Biochemist: What surface does this nanobody cover on its target, a DUF1638 domain-containing protein from unclassified Lentisphaerota?

Target: MRLKLICCEVMFREVSFLVANSPHICDAVFLPKGLHDLGVEKMRPRLQEQIDGIPEGSCDAILLGYGLCNNGIAGLTARHTKLVVPRAHDCITLFLGSRRKYREMFDANPGTYYRTSGWIERGDGENIDDMTISRKLGLQMKYDELVEKYGEDNARYVMETMGDMTANYDRVVFIKMGLDCEKSFEKLAEIDAKEKGLNFQKVDGSMVILRRLINGEWGDDFLVVHPGESIQASHDDGVVKVAK

Starting binder: EVQLQASGGGLVQAGGSLRLSCAASGRAFSSYIMAWFRQAPGKEREFVTAISPSSNKTSYTDSVKGRFTISRDNAKNTVYLEMNSLKPEDTAVYYCATISLMNILYVREASSADYWGQGTQVTVSS

Modelled complex:
């Protein structure tokens, strides 16, 4: 197959390794890390522009190396070529290789900063931690907006429960992907955590989701979006579904 | 994996009280939002109440506020629902459920629940 991959620059090393080992022709485009900070109203048009720029018949599938990412991929539409998207809440799922593992880690320690080699390499130094709880959950709304959407009782519960989750950001977890240059970035992450007075921990990640995406092994961990269909958040274990 | 066992249902007169319990087995009970949903005959499963992992934040549907109280004992892996001033309209099968903090926005939606108990019947006679 010929595949076109659109993904975040923080995955450059992992994607490049997997593309080099794929049985398919996979042409990757890497978008800036800061795209996640723009919110859905600016992120989605930027991603849709990349999709729309791929000529009809030039590839067999368009691959998205993105999770739901604060609903940033919600509303993306397949034009002439099917889209393939991982069932992932955000980029952390893609590095951990399991949405269940990520949920377990999140529920156990919501106040955790995650780091990878790519995250450190592509960091801007001023706002290295773009993966706050509020961004992961899409909870960037003001209280009044939450009340309008969900009612006062539910909005209060959400905001108070989120306040508990954000009360102490006291941990950095480095996700080990097994790449040769990883140890220097791991050391940088450890030094940065120590300077900020944060606990530093490591976890083994997995390329399995990214590998299956790039190798065309699209099973239960993926959503296939056919021409004319759009991506929607599913509010369940599936993470994403087809709209319409 | 989490297994949930709800109990404490039964037949009660209007104005009466019941206490439901839901024992969880498996890991990380204290990390989940715990919730009660109910399903009356011919109706969809609806939200009743939820409690945060820290046990200090609660949410109630309007029809049960002031009458129902959710609590949890994380040491015993058990969530409770104290139901007072019961009405015939409270007649339903009551289900306990776990909800990930990642689904906090959708806590009132049954689709957000990861694991469900078998349910316990509550019947309130007039």
């Amino acid at each position: 197959m010929r595949l076109k991959l659109i993904c975040c620059e923080v995955m450059f090393r992992e994607v490049s390794f997997l593309v080099a080992n794929s049985p398919h022709i996979c042409d990757a485009v890497f978008l800036p890390k800061g795209l996640h900070d723009l919110g859905v109203e600016k992120m989605r048009p930027r991603l849709q522009e990349q999709i729309d720029g791929i000529p009809e018949g030039s590839c067999d599938a368009i691959l998205l190396g993105y999770g739901l990412c604060n609903n940033g991929i919600a509303g993306l539409t397949a034009r002439h070529t099917k889209l393939v998207v991982p069932r992932a809440h955000d980029c952390i799922t893609l590095f951990l290789g399991s949405r269940r593992k990520y949920r377990e880690m999140f529920d156990a320690n919501p106040g955790t900063y995650y780091r990878t080699s790519g995250w450190i390499e592509r960091g801007d130094g001023e706002n290295i931690d773009d993966m706050t709880i509020s961004r992961k959950l899409g909870l960037q709304m003001k209280y009044d907006e939450l009340v309008e959407k969900y009612g006062e009782d539910n909005a209060r519960y959400v905001m108070e429960t989120m306040g508990d989750m954000t009360a102490n950001y006291d941990r950095v977890v480095f996700i080990k992907m097994g790449l040769d240059c990883e140890k220097s970035f791991e050391k940088l992450a450890e030094i940065d955590a120590k300077e900020k007075g944060l606990n530093f921990q490591k976890v083994d990640g997995s390329m399995v989701i990214l590998r299956r995406l790039i190798n065309g092994e699209w099973g239960d961990d993926f959503l296939v979006v056919h021409p004319g269909e759009s991506i929607q958040a599913s509010h369940d274990d599936g993470v994403v579904k087809v709209a319409k | 994996e989490v297994q949930l066992q709800a109990s404490g249902g039964g037949l009660v007169q209007a104005g009466g009280s019941l206490r439901l319990s839901c024992a969880a087995s498996g890991r990380a009970f204290s990390s989940y939002i715990m919730a009660w949903f109910r399903q009356a005959p011919g109706k969809e499963r609806e939200f009743v109440t939820a409690i945060s992992p820290s046990s200090n934040k609660t949410s109630y549907t309007d029809s049960v506020k002031g009458r129902f109280t959710i609590s949890r004992d994380n040491a015993k892996n058990t969530v409770y629902l104290e139901m007072n001033s019961l009405k015939p309209e409270d007649t339903a099968v009551y289900y306990c459920a776990t909800i990930s903090l990642m689904n906090i926005l959708y806590v009132r939606e049954a689709s957000s629940a990861d694991y469900w108990g078998q349910g316990t019947q509550v019947t309130v006679s007039s």

Structural biologist: Mostly helices, around target residues 100 to 108 and 150 to 165, plus loops including the one bearing H235. Numbering is sequential along each chain, not by an antibody scheme. All structures and binding effects here are computed, not measured.

Biochemist: Binder I33, in CDR1, only grazes target Y157. What does I33->F do?

Structural biologist: It ranks far worse, and no reliable pose emerges. Perhaps there is too little room for a rigid ring beside that tyrosine.

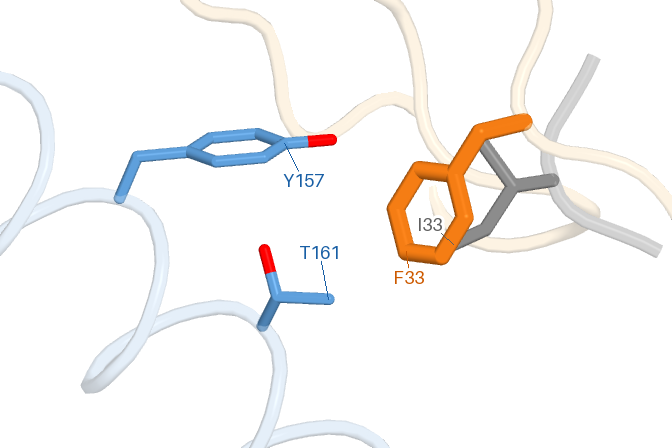
I33->F beside target Y157 and T161, with the old side chain gray, the new one orange and target residues blue. Here and below, any dashes link polar atoms that lie close in one sampled model; a bond that most other predictions lack is treated as absent in the text.

Biochemist: In CDR3, binder R108 forms a salt bridge with target D153 and rests against N154. How about R108->Y?

Structural biologist: It is predicted to be neutral, so the incumbent, our best design so far, stays. The tyrosine lies against target Y150, N154 and V158 and hydrogen-bonds to the N154 backbone, while neighbouring contacts shuffle. New packing may offset the lost salt bridge.

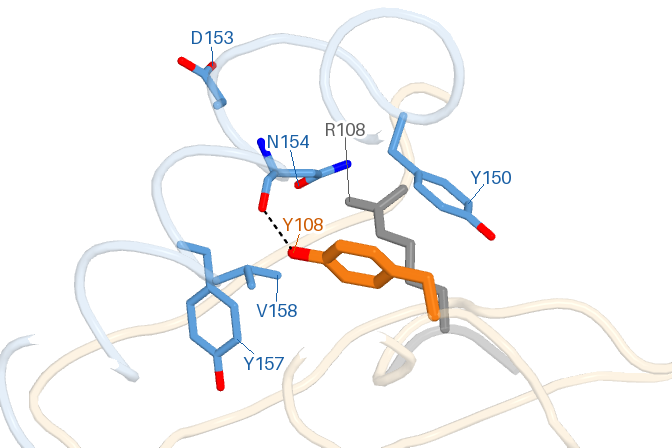
R108->Y with target Y150, D153, N154, Y157 and V158.

Biochemist: Binder L101, also in CDR3, sits against target F106 and M165, and its backbone hydrogen-bonds to D107. What happens with L101->Y?

Structural biologist: Computed binding goes down. The pose is too uncertain to read contacts from, but a larger, polar-tipped ring may fit this greasy spot poorly.

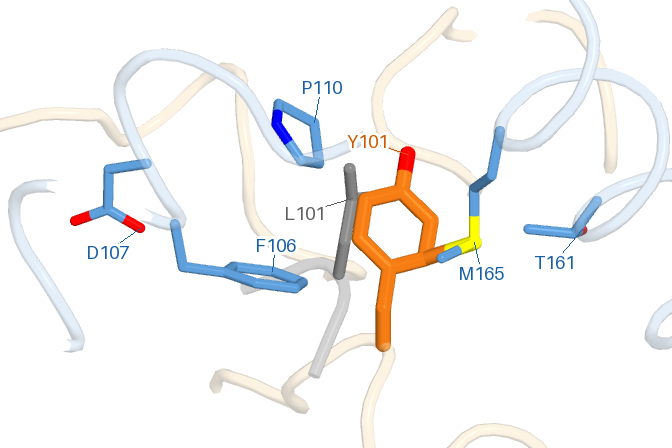
L101->Y near target F106, D107 and M165.

Biochemist: And L101->V, at the same spot?

Structural biologist: That variant underperforms in silico. Valine still touches target F106 and M165, but the backbone bond to D107 disappears. With both a larger and a smaller residue faring worse, leucine's shape seems to matter.

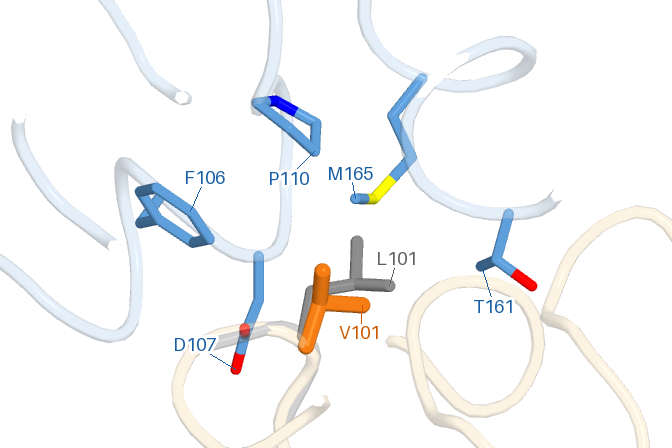
L101->V near target F106, D107 and M165.

Biochemist: The ring of binder Y106, in CDR3, leans on target H235. What comes of Y106->S?

Structural biologist: Predicted affinity is lower. Serine merely brushes target N70 and N71. Elsewhere, binder S59 and R108 lose their bonds to target D153, binder L101 loses its bond to D107, and binder D62 approaches the like-charged D153. The ring probably helps hold the whole nanobody in position.

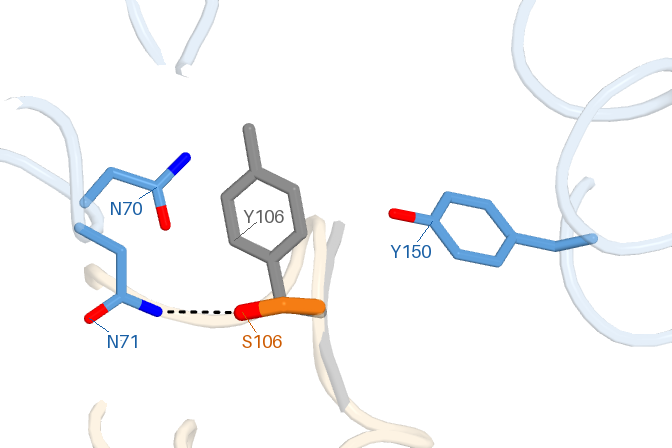
Y106->S with target N70, N71 and Y150, the old binder laid onto the new pose.

Biochemist: Back in CDR1, binder S31 contacts target D107. How does S31->N fare?

Structural biologist: It ranks better and becomes the incumbent. Asparagine touches both D107 and A108 on the target, and binder E109 now also packs against target H235. A longer polar side chain plausibly covers more of this helix while suiting the nearby acid.

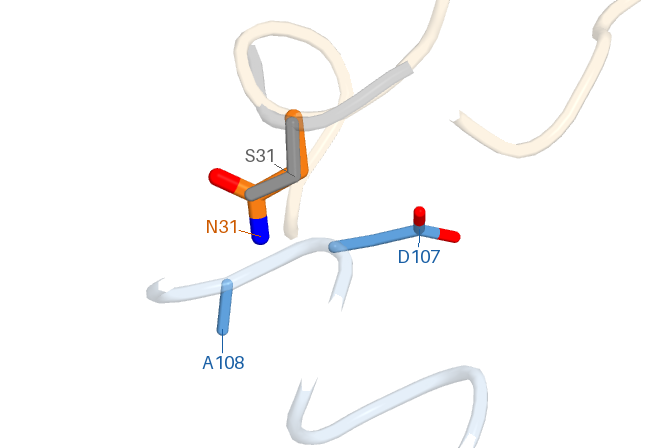
S31->N against target D107 and A108.

Biochemist: In CDR2, binder K57 lies along target Y157 and E160. What about K57->H?

Structural biologist: Computed binding is essentially unchanged, and lysine stays. Histidine keeps that packing and hydrogen-bonds to target D164 and to both the side chain and backbone of E160. Those bonds may only compensate for giving up a positive charge near two acids.

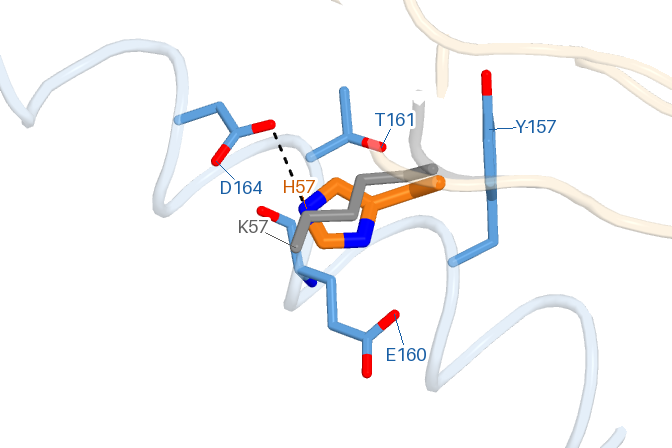
K57->H with target Y157, E160 and D164.

Biochemist: Binder S111, in CDR3, hardly reaches target H235 and D236. What is the effect of S111->K?

Structural biologist: This variant ranks about level with the incumbent and is not kept. Lysine settles against target H235 but comes near the positive K241, and binder E109 loses its packing on H235. The gains and costs may cancel.

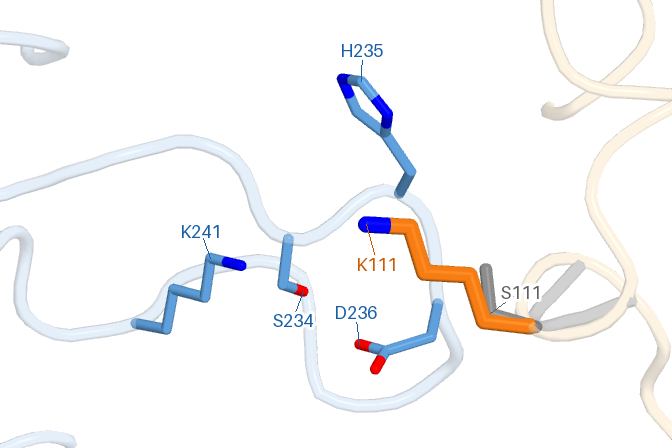
S111->K with target H235, D236 and K241.

Biochemist: Take L105->F/E109->K, both in CDR3. In the incumbent, binder L105 touches target L139 and Y150, while E109 packs against and hydrogen-bonds to target H235.

Structural biologist: The pair is predicted to be deleterious. Phenylalanine spreads over target L137, L146, Y150 and V158 and makes a backbone bond to N154, but lysine scarcely meets H235. Binder Y106 gains a hydrogen bond to that histidine, while binder S59 and Y60 lose theirs to target D153. The lost polar contacts may outweigh the added packing, though neither mutation can be blamed individually.

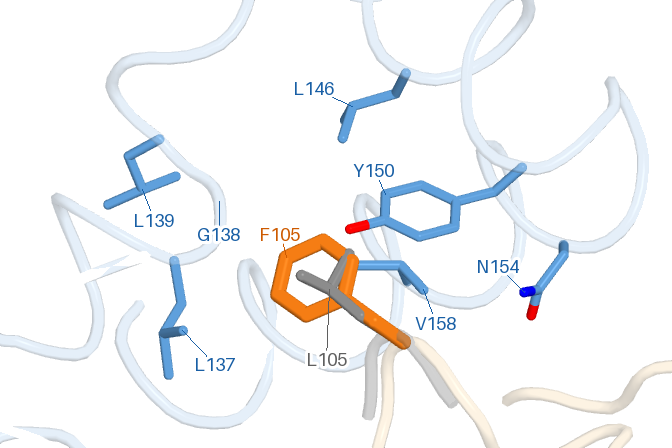
L105->F among target L137, L146, Y150, N154 and V158.

Biochemist: What of K57->F/N103->P? Binder K57 rests on target Y157 and E160, and binder N103, in CDR3, has only glancing contact with target H89 and H235.

Structural biologist: Predicted affinity is much lower, and the model finds no trustworthy pose. Phenylalanine offers the acids no hydrogen-bonding partner, and proline could distort CDR3. Either or both might be responsible.

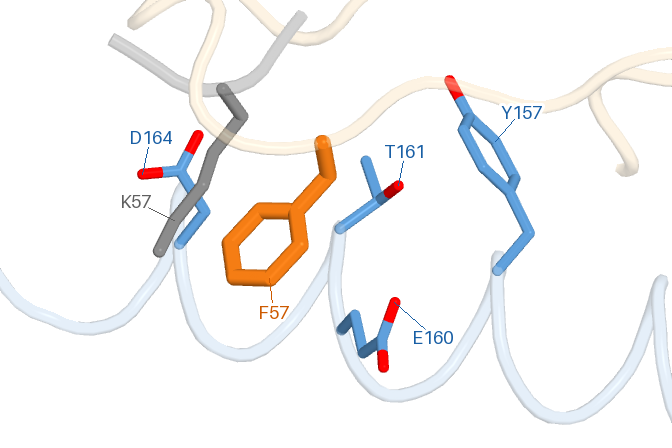
K57->F near target Y157, E160 and D164.

Biochemist: Binder I104, in CDR3, nestles against target Y157, V158 and T161. Does I104->L change anything?

Structural biologist: It outperforms the incumbent in silico and takes its place. Leucine keeps those contacts and also reaches target L137 and M162. It is the same size as isoleucine but branches farther from the backbone, which probably lets it fill this hydrophobic patch more fully.

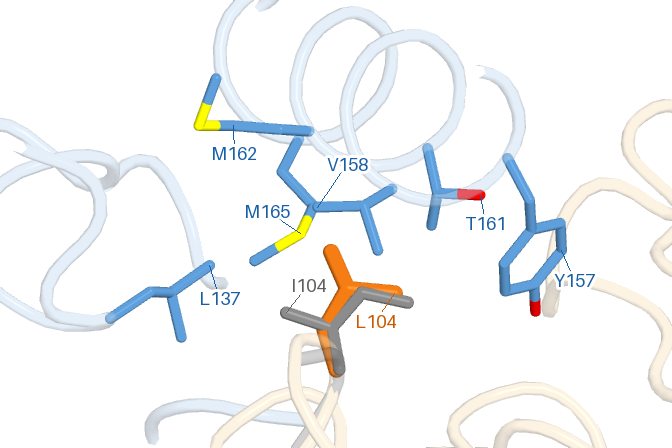
I104->L among target L137, Y157, V158, T161 and M162.

Biochemist: Consider M102->F/L104->I. Binder M102, in CDR3, contacts target H89, Y102, R103 and F106, and the second mutation undoes the leucine just described.

Structural biologist: Computed binding goes down, so leucine and methionine stay. Phenylalanine keeps methionine's partners and adds target L137, while isoleucine loses L137 and M162 and picks up M165. The reversion alone could explain the drop, so phenylalanine's own effect is unclear.

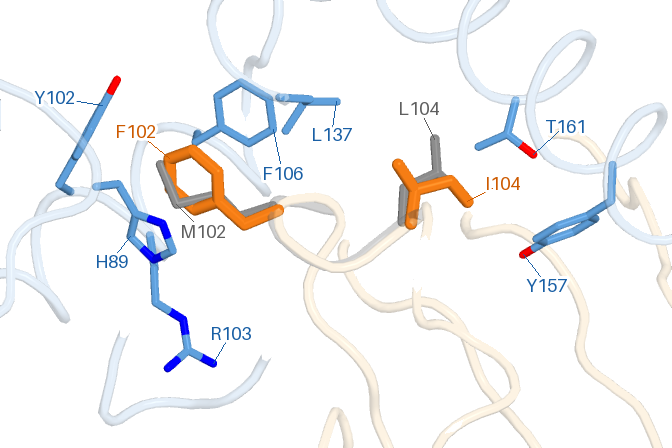
M102->F/L104->I with target H89, Y102, R103, F106, L137, Y157 and T161.

Biochemist: Binder S112, in CDR3, shares a backbone-to-backbone hydrogen bond with target H235. How does S112->M compare?

Structural biologist: It ranks worse. Methionine lies against target H235 and D236, but the backbone bond is gone. The bulkier side chain may nudge the loops apart, and a greasy group is likely a poor replacement on this polar surface.

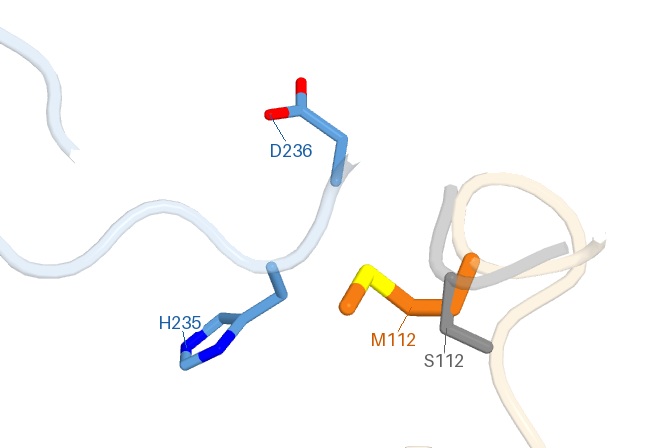
S112->M beside target H235 and D236.

Biochemist: What about K57->H/S111->K together? In the incumbent, binder K57 lies on target Y157 and E160 and now has a salt bridge to D164, while binder S111 still just skims target H235 and D236.

Structural biologist: Predicted affinity is higher, and this variant becomes the incumbent. Histidine makes the same bonds to target E160 and D164 as before. Lysine now hydrogen-bonds to the backbone of target S234 and packs against D236, though it remains near K241. Each mutation was neutral alone, but that was before I104->L. Small gains may add up, or the leucine may alter their setting; the contacts don't settle it.

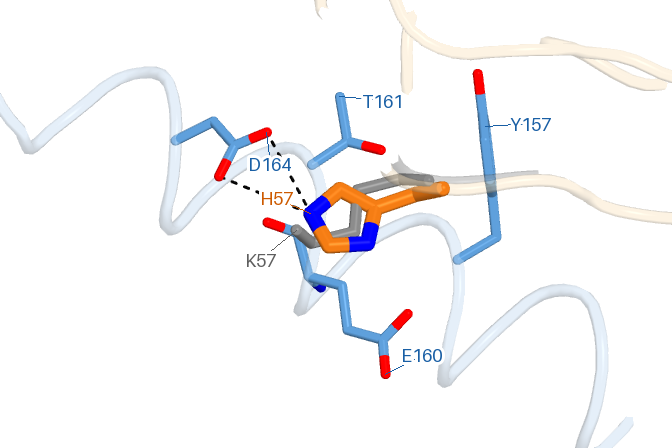
K57->H with target Y157, E160, T161 and D164.

Biochemist: Which design comes out best overall?

Structural biologist: The one carrying S31->N/K57->H/I104->L/S111->K. It ranks far better than the start, and its interface is predicted with confidence.

Final binder: EVQLQASGGGLVQAGGSLRLSCAASGRAFSNYIMAWFRQAPGKEREFVTAISPSSNHTSYTDSVKGRFTISRDNAKNTVYLEMNSLKPEDTAVYYCATISLMNLLYVREAKSADYWGQGTQVTVSS

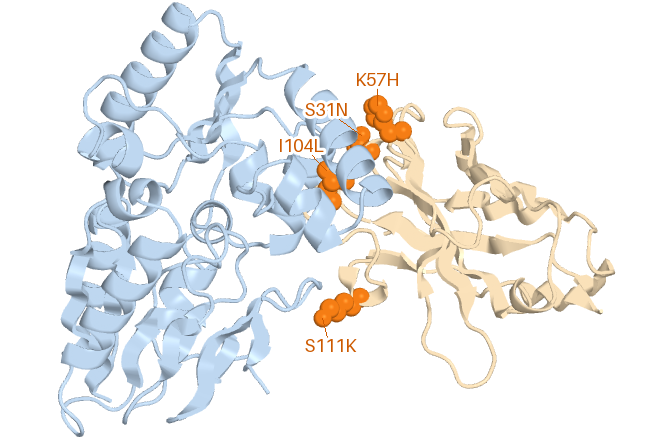
The whole final complex, with the target pale blue, the binder pale orange and side chains that differ from the start as orange spheres.

Biochemist: So what does this target want from a binder?

Structural biologist: The predictions favor a hydrophobic CDR3 core where shape matters more than bulk. That means leucine at binder 101 against target F106 and M165, and leucine at 104 reaching target L137 and M162. Binder M102 sits alongside, and the ring of binder Y106 is worth keeping on target H235.

Around that core, they favor polar partners for the target's acids: binder N31 and S100 at D107, binder H57 at E160 and D164, and binder S59, Y60, K65 and R108 at D153, although tyrosine is tolerated at 108. Along the target's H235 loop, the best design keeps binder E109 and a small residue at 112, with lysine at 111 favored in company with H57 and L104.

They argue against phenylalanine at binder 33, tyrosine or valine at 101, serine at 106 and methionine at 112, and against the pairs L105->F/E109->K and K57->F/N103->P. Extra contacts alone do not ensure higher predicted affinity, especially when existing hydrogen bonds are lost to make them.